Designing a minibinder for a helical patch on an enolase superfamily enzyme

The chemical problem at this site is that greasy and charged groups lie side by side. A mostly helical surface offers leucines, a valine and alanines among arginines, an aspartate, an asparagine and histidines, and a binder has to cover the first kind while accommodating the second. The target is an actinomycete enzyme of the enolase superfamily, related to L-alanine-DL-glutamate epimerase. Every structure and binding effect here is computed, and none is measured.

The target sequence is MPSPHIDRVDVAVYTVPTAGPEADGTLQWDATTAVVVHAYADGITGLGWTYSSPAAATIIAAHLRDVVVGRDVTDIPGTVEAMTQACRNYGTRGLVAQAISAVDIALWDLRARLQEMSLTVLFGACRSTVPIYGSGGFTNLDDDELAEQVDEWRDAGCAAMKIKIGQCWGHEYDRDLVRVNRLRDLAGDGVELMVDANGGYSTGQARRVGAALDHLAVTWFEEPVSSDDIEGLAAVRSAVRCDVAAGEYIADRYEARRLAPVVDCLQLDVTRCGGYSGWLAAANIAAAHNLDVSAHCAPALHVPVAATIPRLRHLEYFIDHVRLEAELFTGVPIPDDGQLRADTANYGHGMTLSADAEKYREECAR

We start from this 78-residue, three-helix binder: NEDNEAFADLIESLLEHAQEIYAEMLRSGGRVSERELQLEKDFVEFLAALLERLEQTDDDEDFEEARAEFREYLYRNF

In round one, the binder's Leu74, which rests on the target's Tyr173 and Arg208 from helix 3, undergoes Leu74→Gly. The model returns impaired binding. Glycine hardly reaches either residue, and a backbone hydrogen bond from the binder's Asp9 to the target's Asn181 disappears. The likely cost is lost packing, perhaps with a floppier helix.

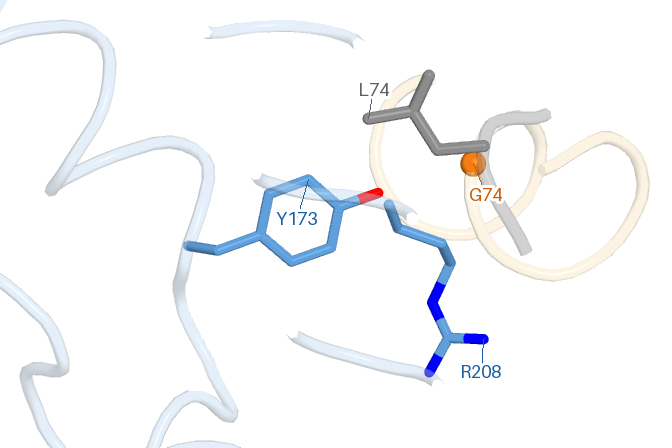
Leu74→Gly beside the target's Tyr173 and Arg208, with the old side chain gray, the new one orange and target residues blue. Each close-up shows one of several predicted models, with close polar atoms joined by dashes; the description keeps to bonds found in a majority of the models.

Round two is Arg71→Lys. This helix 3 arginine lies against the target's Tyr173 and Asp174, with a backbone hydrogen bond to the first and a salt bridge to the second. The predicted call is enhanced binding, and the substitution is carried forward. Lysine keeps all those interactions, while the binder's Phe70 leaves Asp174. A compact charged group may fit better, but the contacts do not explain the gain.

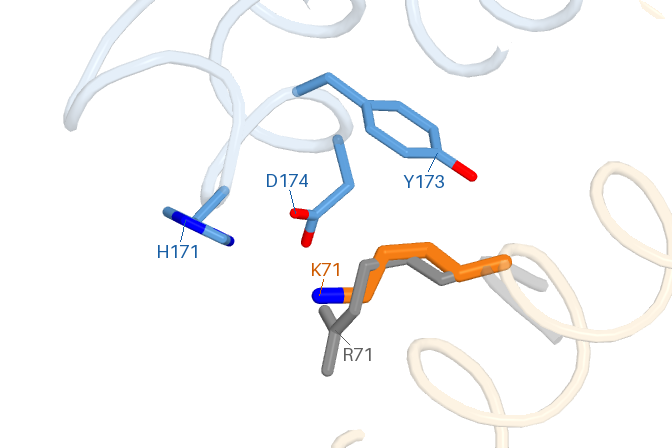
Arg71→Lys with the target's His171, Tyr173 and Asp174.

Round three combines Leu10→Phe, Glu40→Asp, Arg67→His and Phe78→Trp. On the target, Leu10 of helix 1 covers Leu177, Val178, Asn181 and Leu216, and Glu40 of helix 2 hydrogen-bonds to His215. Arg67 of helix 3 pairs with Asp174, and the terminal Phe78 lies on Arg208 and Ala211. Computed binding trails that of the running best. The new phenylalanine keeps the leucine's partners and tryptophan extends to Ala212 and His215, but aspartate loses His215 and histidine trades the salt bridge for a hydrogen bond. The polar losses may outweigh the added packing, though no single substitution can be blamed.

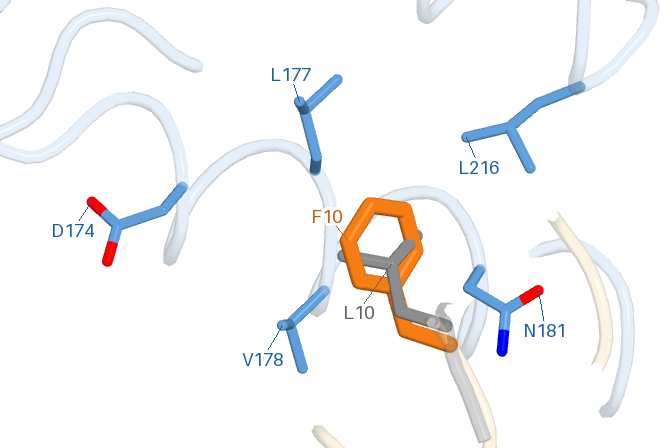
Leu10→Phe with the target's Asp174, Leu177, Val178, Asn181 and Leu216.

Round four tries Phe78→Ser alone. Besides covering the target's Arg208 and Ala211, the phenylalanine makes a backbone hydrogen bond to Arg207. The binder ends up binding worse in the prediction. Serine keeps that bond and still meets Arg208, but gives up Ala211, which suggests that the ring's coverage matters.

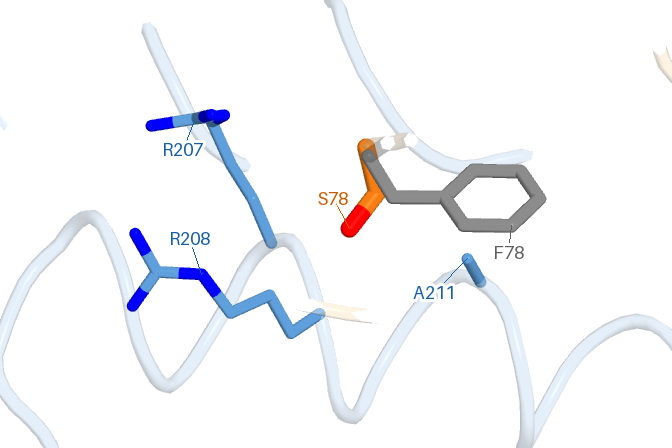
Phe78→Ser with the target's Arg207, Arg208 and Ala211.

Round five, Glu40→His, replaces the glutamate that leans on and hydrogen-bonds to the target's His215. With it in place, the target is predicted to be engaged less well than by the running best. The new histidine only grazes His215, so the long, flexible acid probably reaches a partner that the ring cannot.

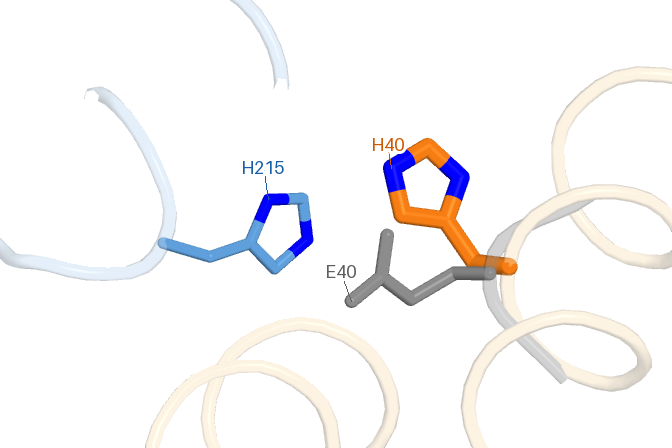
Glu40→His with the target's His215.

Round six is Phe70→Tyr, where helix 3 sits against the target's Leu177. The change is computed to hurt binding badly. Tyrosine still meets Leu177, but the binder's Lys71 loses its backbone hydrogen bond to Tyr173, and its Leu14 leaves Ala212. Perhaps the hydroxyl is poorly accommodated in these greasy surroundings and shifts the helices.

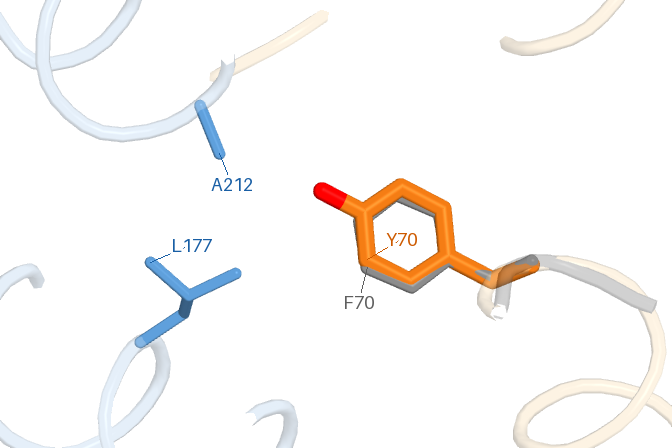
Phe70→Tyr with the target's Leu177 and Ala212.

Round seven brings Asp3→Glu, Ser13→Thr and His17→Arg in helix 1, along with Phe78→Tyr. Asp3 has no steady partner, Ser13 hydrogen-bonds to the target's Asn181, His17 lies on His215 and bonds to its backbone, and Phe78 covers Arg208 and Ala211. The model returns improved binding, and all four are carried forward. The longer glutamate reaches the target's Arg175 for a salt bridge, and threonine adds packing to the Asn181 hydrogen bond. Arginine and tyrosine preserve their predecessors' contacts. The binder's Phe7 also settles on Val178, although its Leu14 leaves Ala212 and His215. The new charge pair and packing are plausible contributors, but the credit belongs to the set.

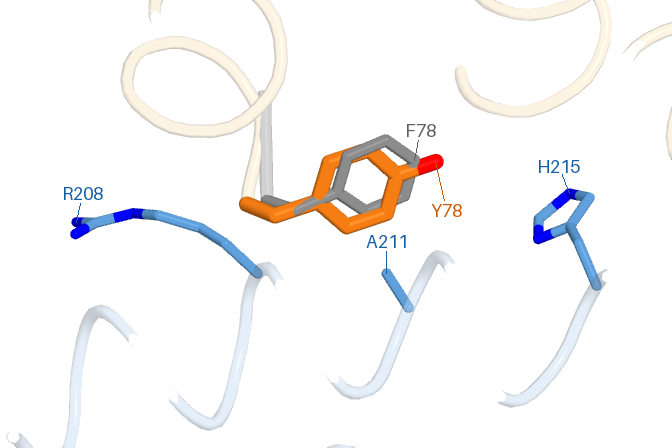
Phe78→Tyr with the target's Arg208, Ala211 and His215.

Round eight combines Arg17→Tyr, Glu40→Asp, Phe43→Tyr and Tyr78→Phe. The first three positions surround the target's His215, with Arg17 bonding to its backbone, Glu40 hydrogen-bonding to it and Phe43 pressing on it from helix 2. Tyr78 covers Arg208 and Ala211. The predicted call is sharply reduced binding. Tyr17 spreads over the target's His215, Leu216 and Ala217, and the rings at 43 and 78 keep their partners, but both hydrogen bonds to His215 vanish. Their loss may be the cost, though none of the four is isolated.

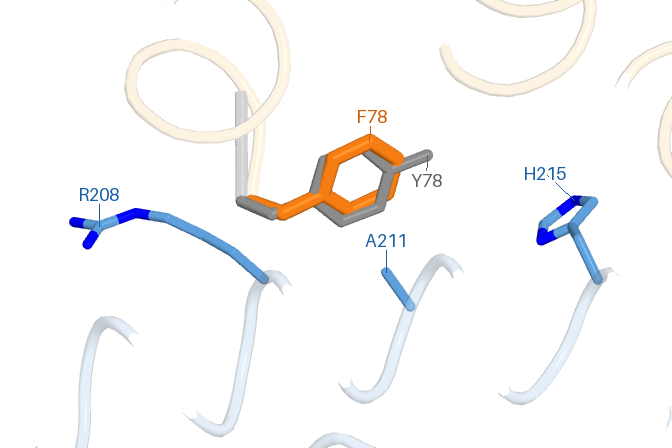
Tyr78→Phe with the target's Arg208, Ala211 and His215.

Round nine is Ala18→Val, at a helix 1 position that just brushes the target's His215. Modelled binding falls short of the running best. Valine does pack against His215, but the binder's Arg17 loses its backbone hydrogen bond there and ends up near the target's Arg184, a like charge. The extra bulk seems to displace a useful neighbor.

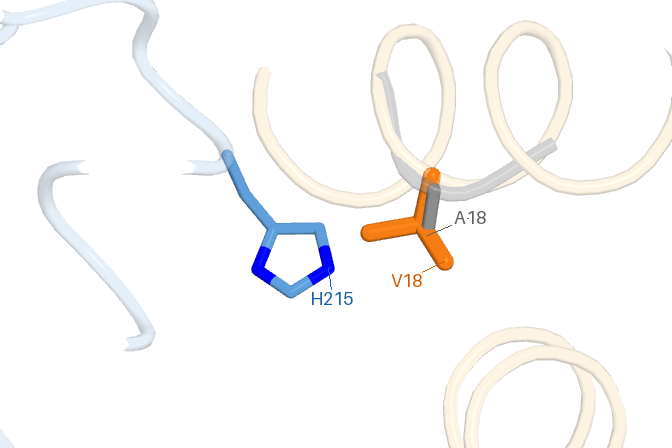
Ala18→Val with the target's His215.

Round ten, Phe43→Gln, exchanges the ring lying against the target's His215 for an amide. The binder is expected to bind worse. Glutamine hydrogen-bonds to His215 in place of packing on it, and that bond apparently does not repay the loss of the aromatic surface.

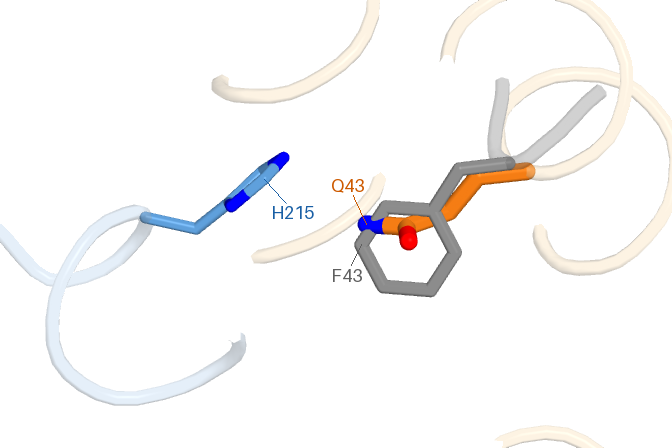
Phe43→Gln with the target's His215.

Round eleven makes Leu10→Met, Ile21→Leu, Phe70→Leu and Lys71→Asn. Leu10 covers the target patch running from Leu177 to Leu216, Ile21 touches His215, Phe70 meets Leu177, and Lys71 holds Tyr173 and Asp174. In the model, the target is engaged far worse than by the running best. Methionine misses Leu216, Leu21 moves to the target's Arg241, and Leu70 scarcely reaches Leu177. Asparagine keeps only packing on Tyr173, and the binder's Glu3 loses its salt bridge too. The damage is probably shared.

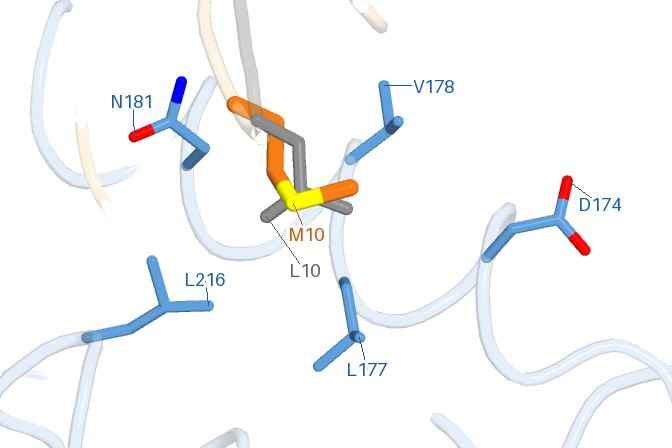
Leu10→Met with the target's Asp174, Leu177, Val178, Asn181 and Leu216.

Round twelve joins Leu10→Met with Ala18→Asn, Glu40→Ser and Tyr75→Glu. Leu10 sits on its usual patch, Ala18 skims the target's His215, Glu40 bonds to that histidine, and Tyr75 of helix 3 lies on Arg208. The combination is predicted to hurt binding greatly. Methionine again misses Leu216, and serine has no steady partner. Asn18 gains a hydrogen bond to His215, while Glu75 touches Arg208 without forming a salt bridge. The binder's Leu74 also leaves Tyr173. These lost contacts may together outweigh the new bond.

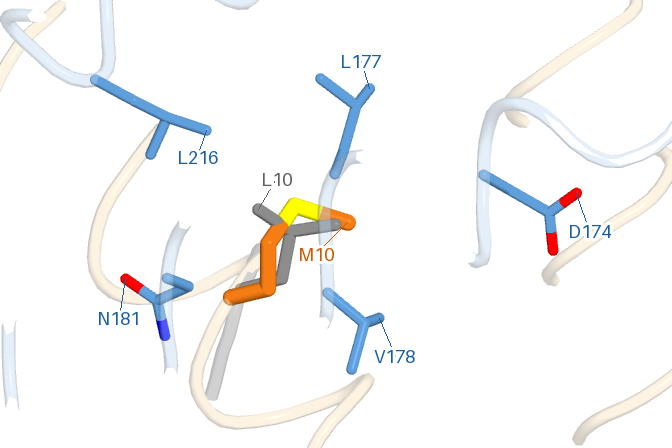
Leu10→Met shown against the target's Asp174, Leu177, Val178, Asn181 and Leu216.

Round thirteen is Leu10→Gln, Arg67→Ala, Tyr75→His and Tyr78→Lys. Leu10 covers the greasy patch, Arg67 pairs with the target's Asp174 close to Arg175, and both tyrosines lie on Arg208. The model returns severely impaired binding. It cannot place the binder reliably, so there are no new contacts to read. Making the leucine site polar, removing a salt bridge and putting lysine near target arginines could each contribute.

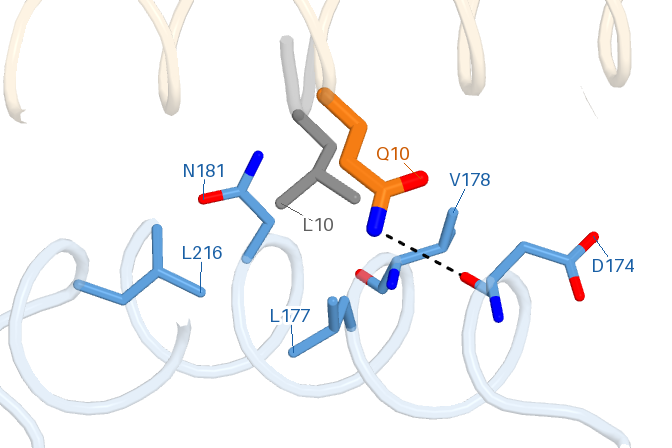
Leu10→Gln with the target's Asp174, Leu177, Val178, Asn181 and Leu216.

The best design overall comes from round seven and carries Asp3→Glu, Ser13→Thr, His17→Arg, Arg71→Lys and Phe78→Tyr. It is predicted to bind far better than the start, with a confidently modelled interface.

Its sequence is NEENEAFADLIETLLERAQEIYAEMLRSGGRVSERELQLEKDFVEFLAALLERLEQTDDDEDFEEARAEFKEYLYRNY

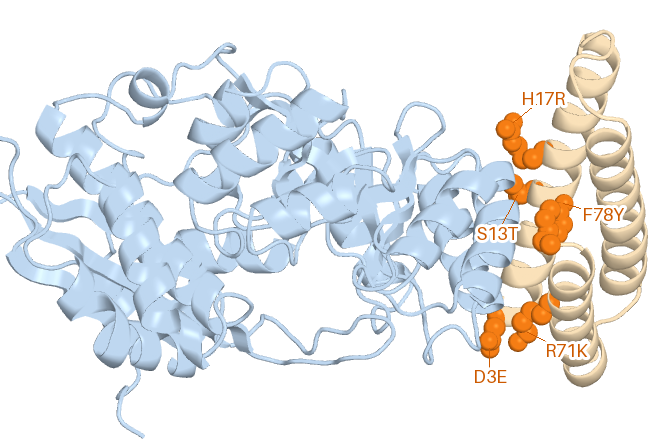
The final complex, with the target pale blue, the binder pale orange and side chains that differ from the start as orange spheres.

So what does this target want? The predictions favor nonpolar cover for its Leu177, Val178 and Leu216, supplied by the binder's Phe7, Leu10, Leu14 and Phe70. They favor substantial side chains along its Tyr173, Arg208 and Ala211, here Leu74, Tyr75 and a ring at 78. Around the target's His215, they favor a ring at binder position 43, a long acid at 40 and a hydrogen-bonding residue at 17, with a small neighbor at 18. Lysine at 71 and arginine at 67 answer the target's Asp174, while glutamate at 3 meets Arg175 and threonine at 13 meets Asn181, though of these four only the lysine is tested alone.

The predictions argue against tiny residues at 74 or 78, a hydroxyl on the ring at 70, an amide at 43 and histidine at 40. They also caution against bulk that gains a contact at the expense of an existing hydrogen bond.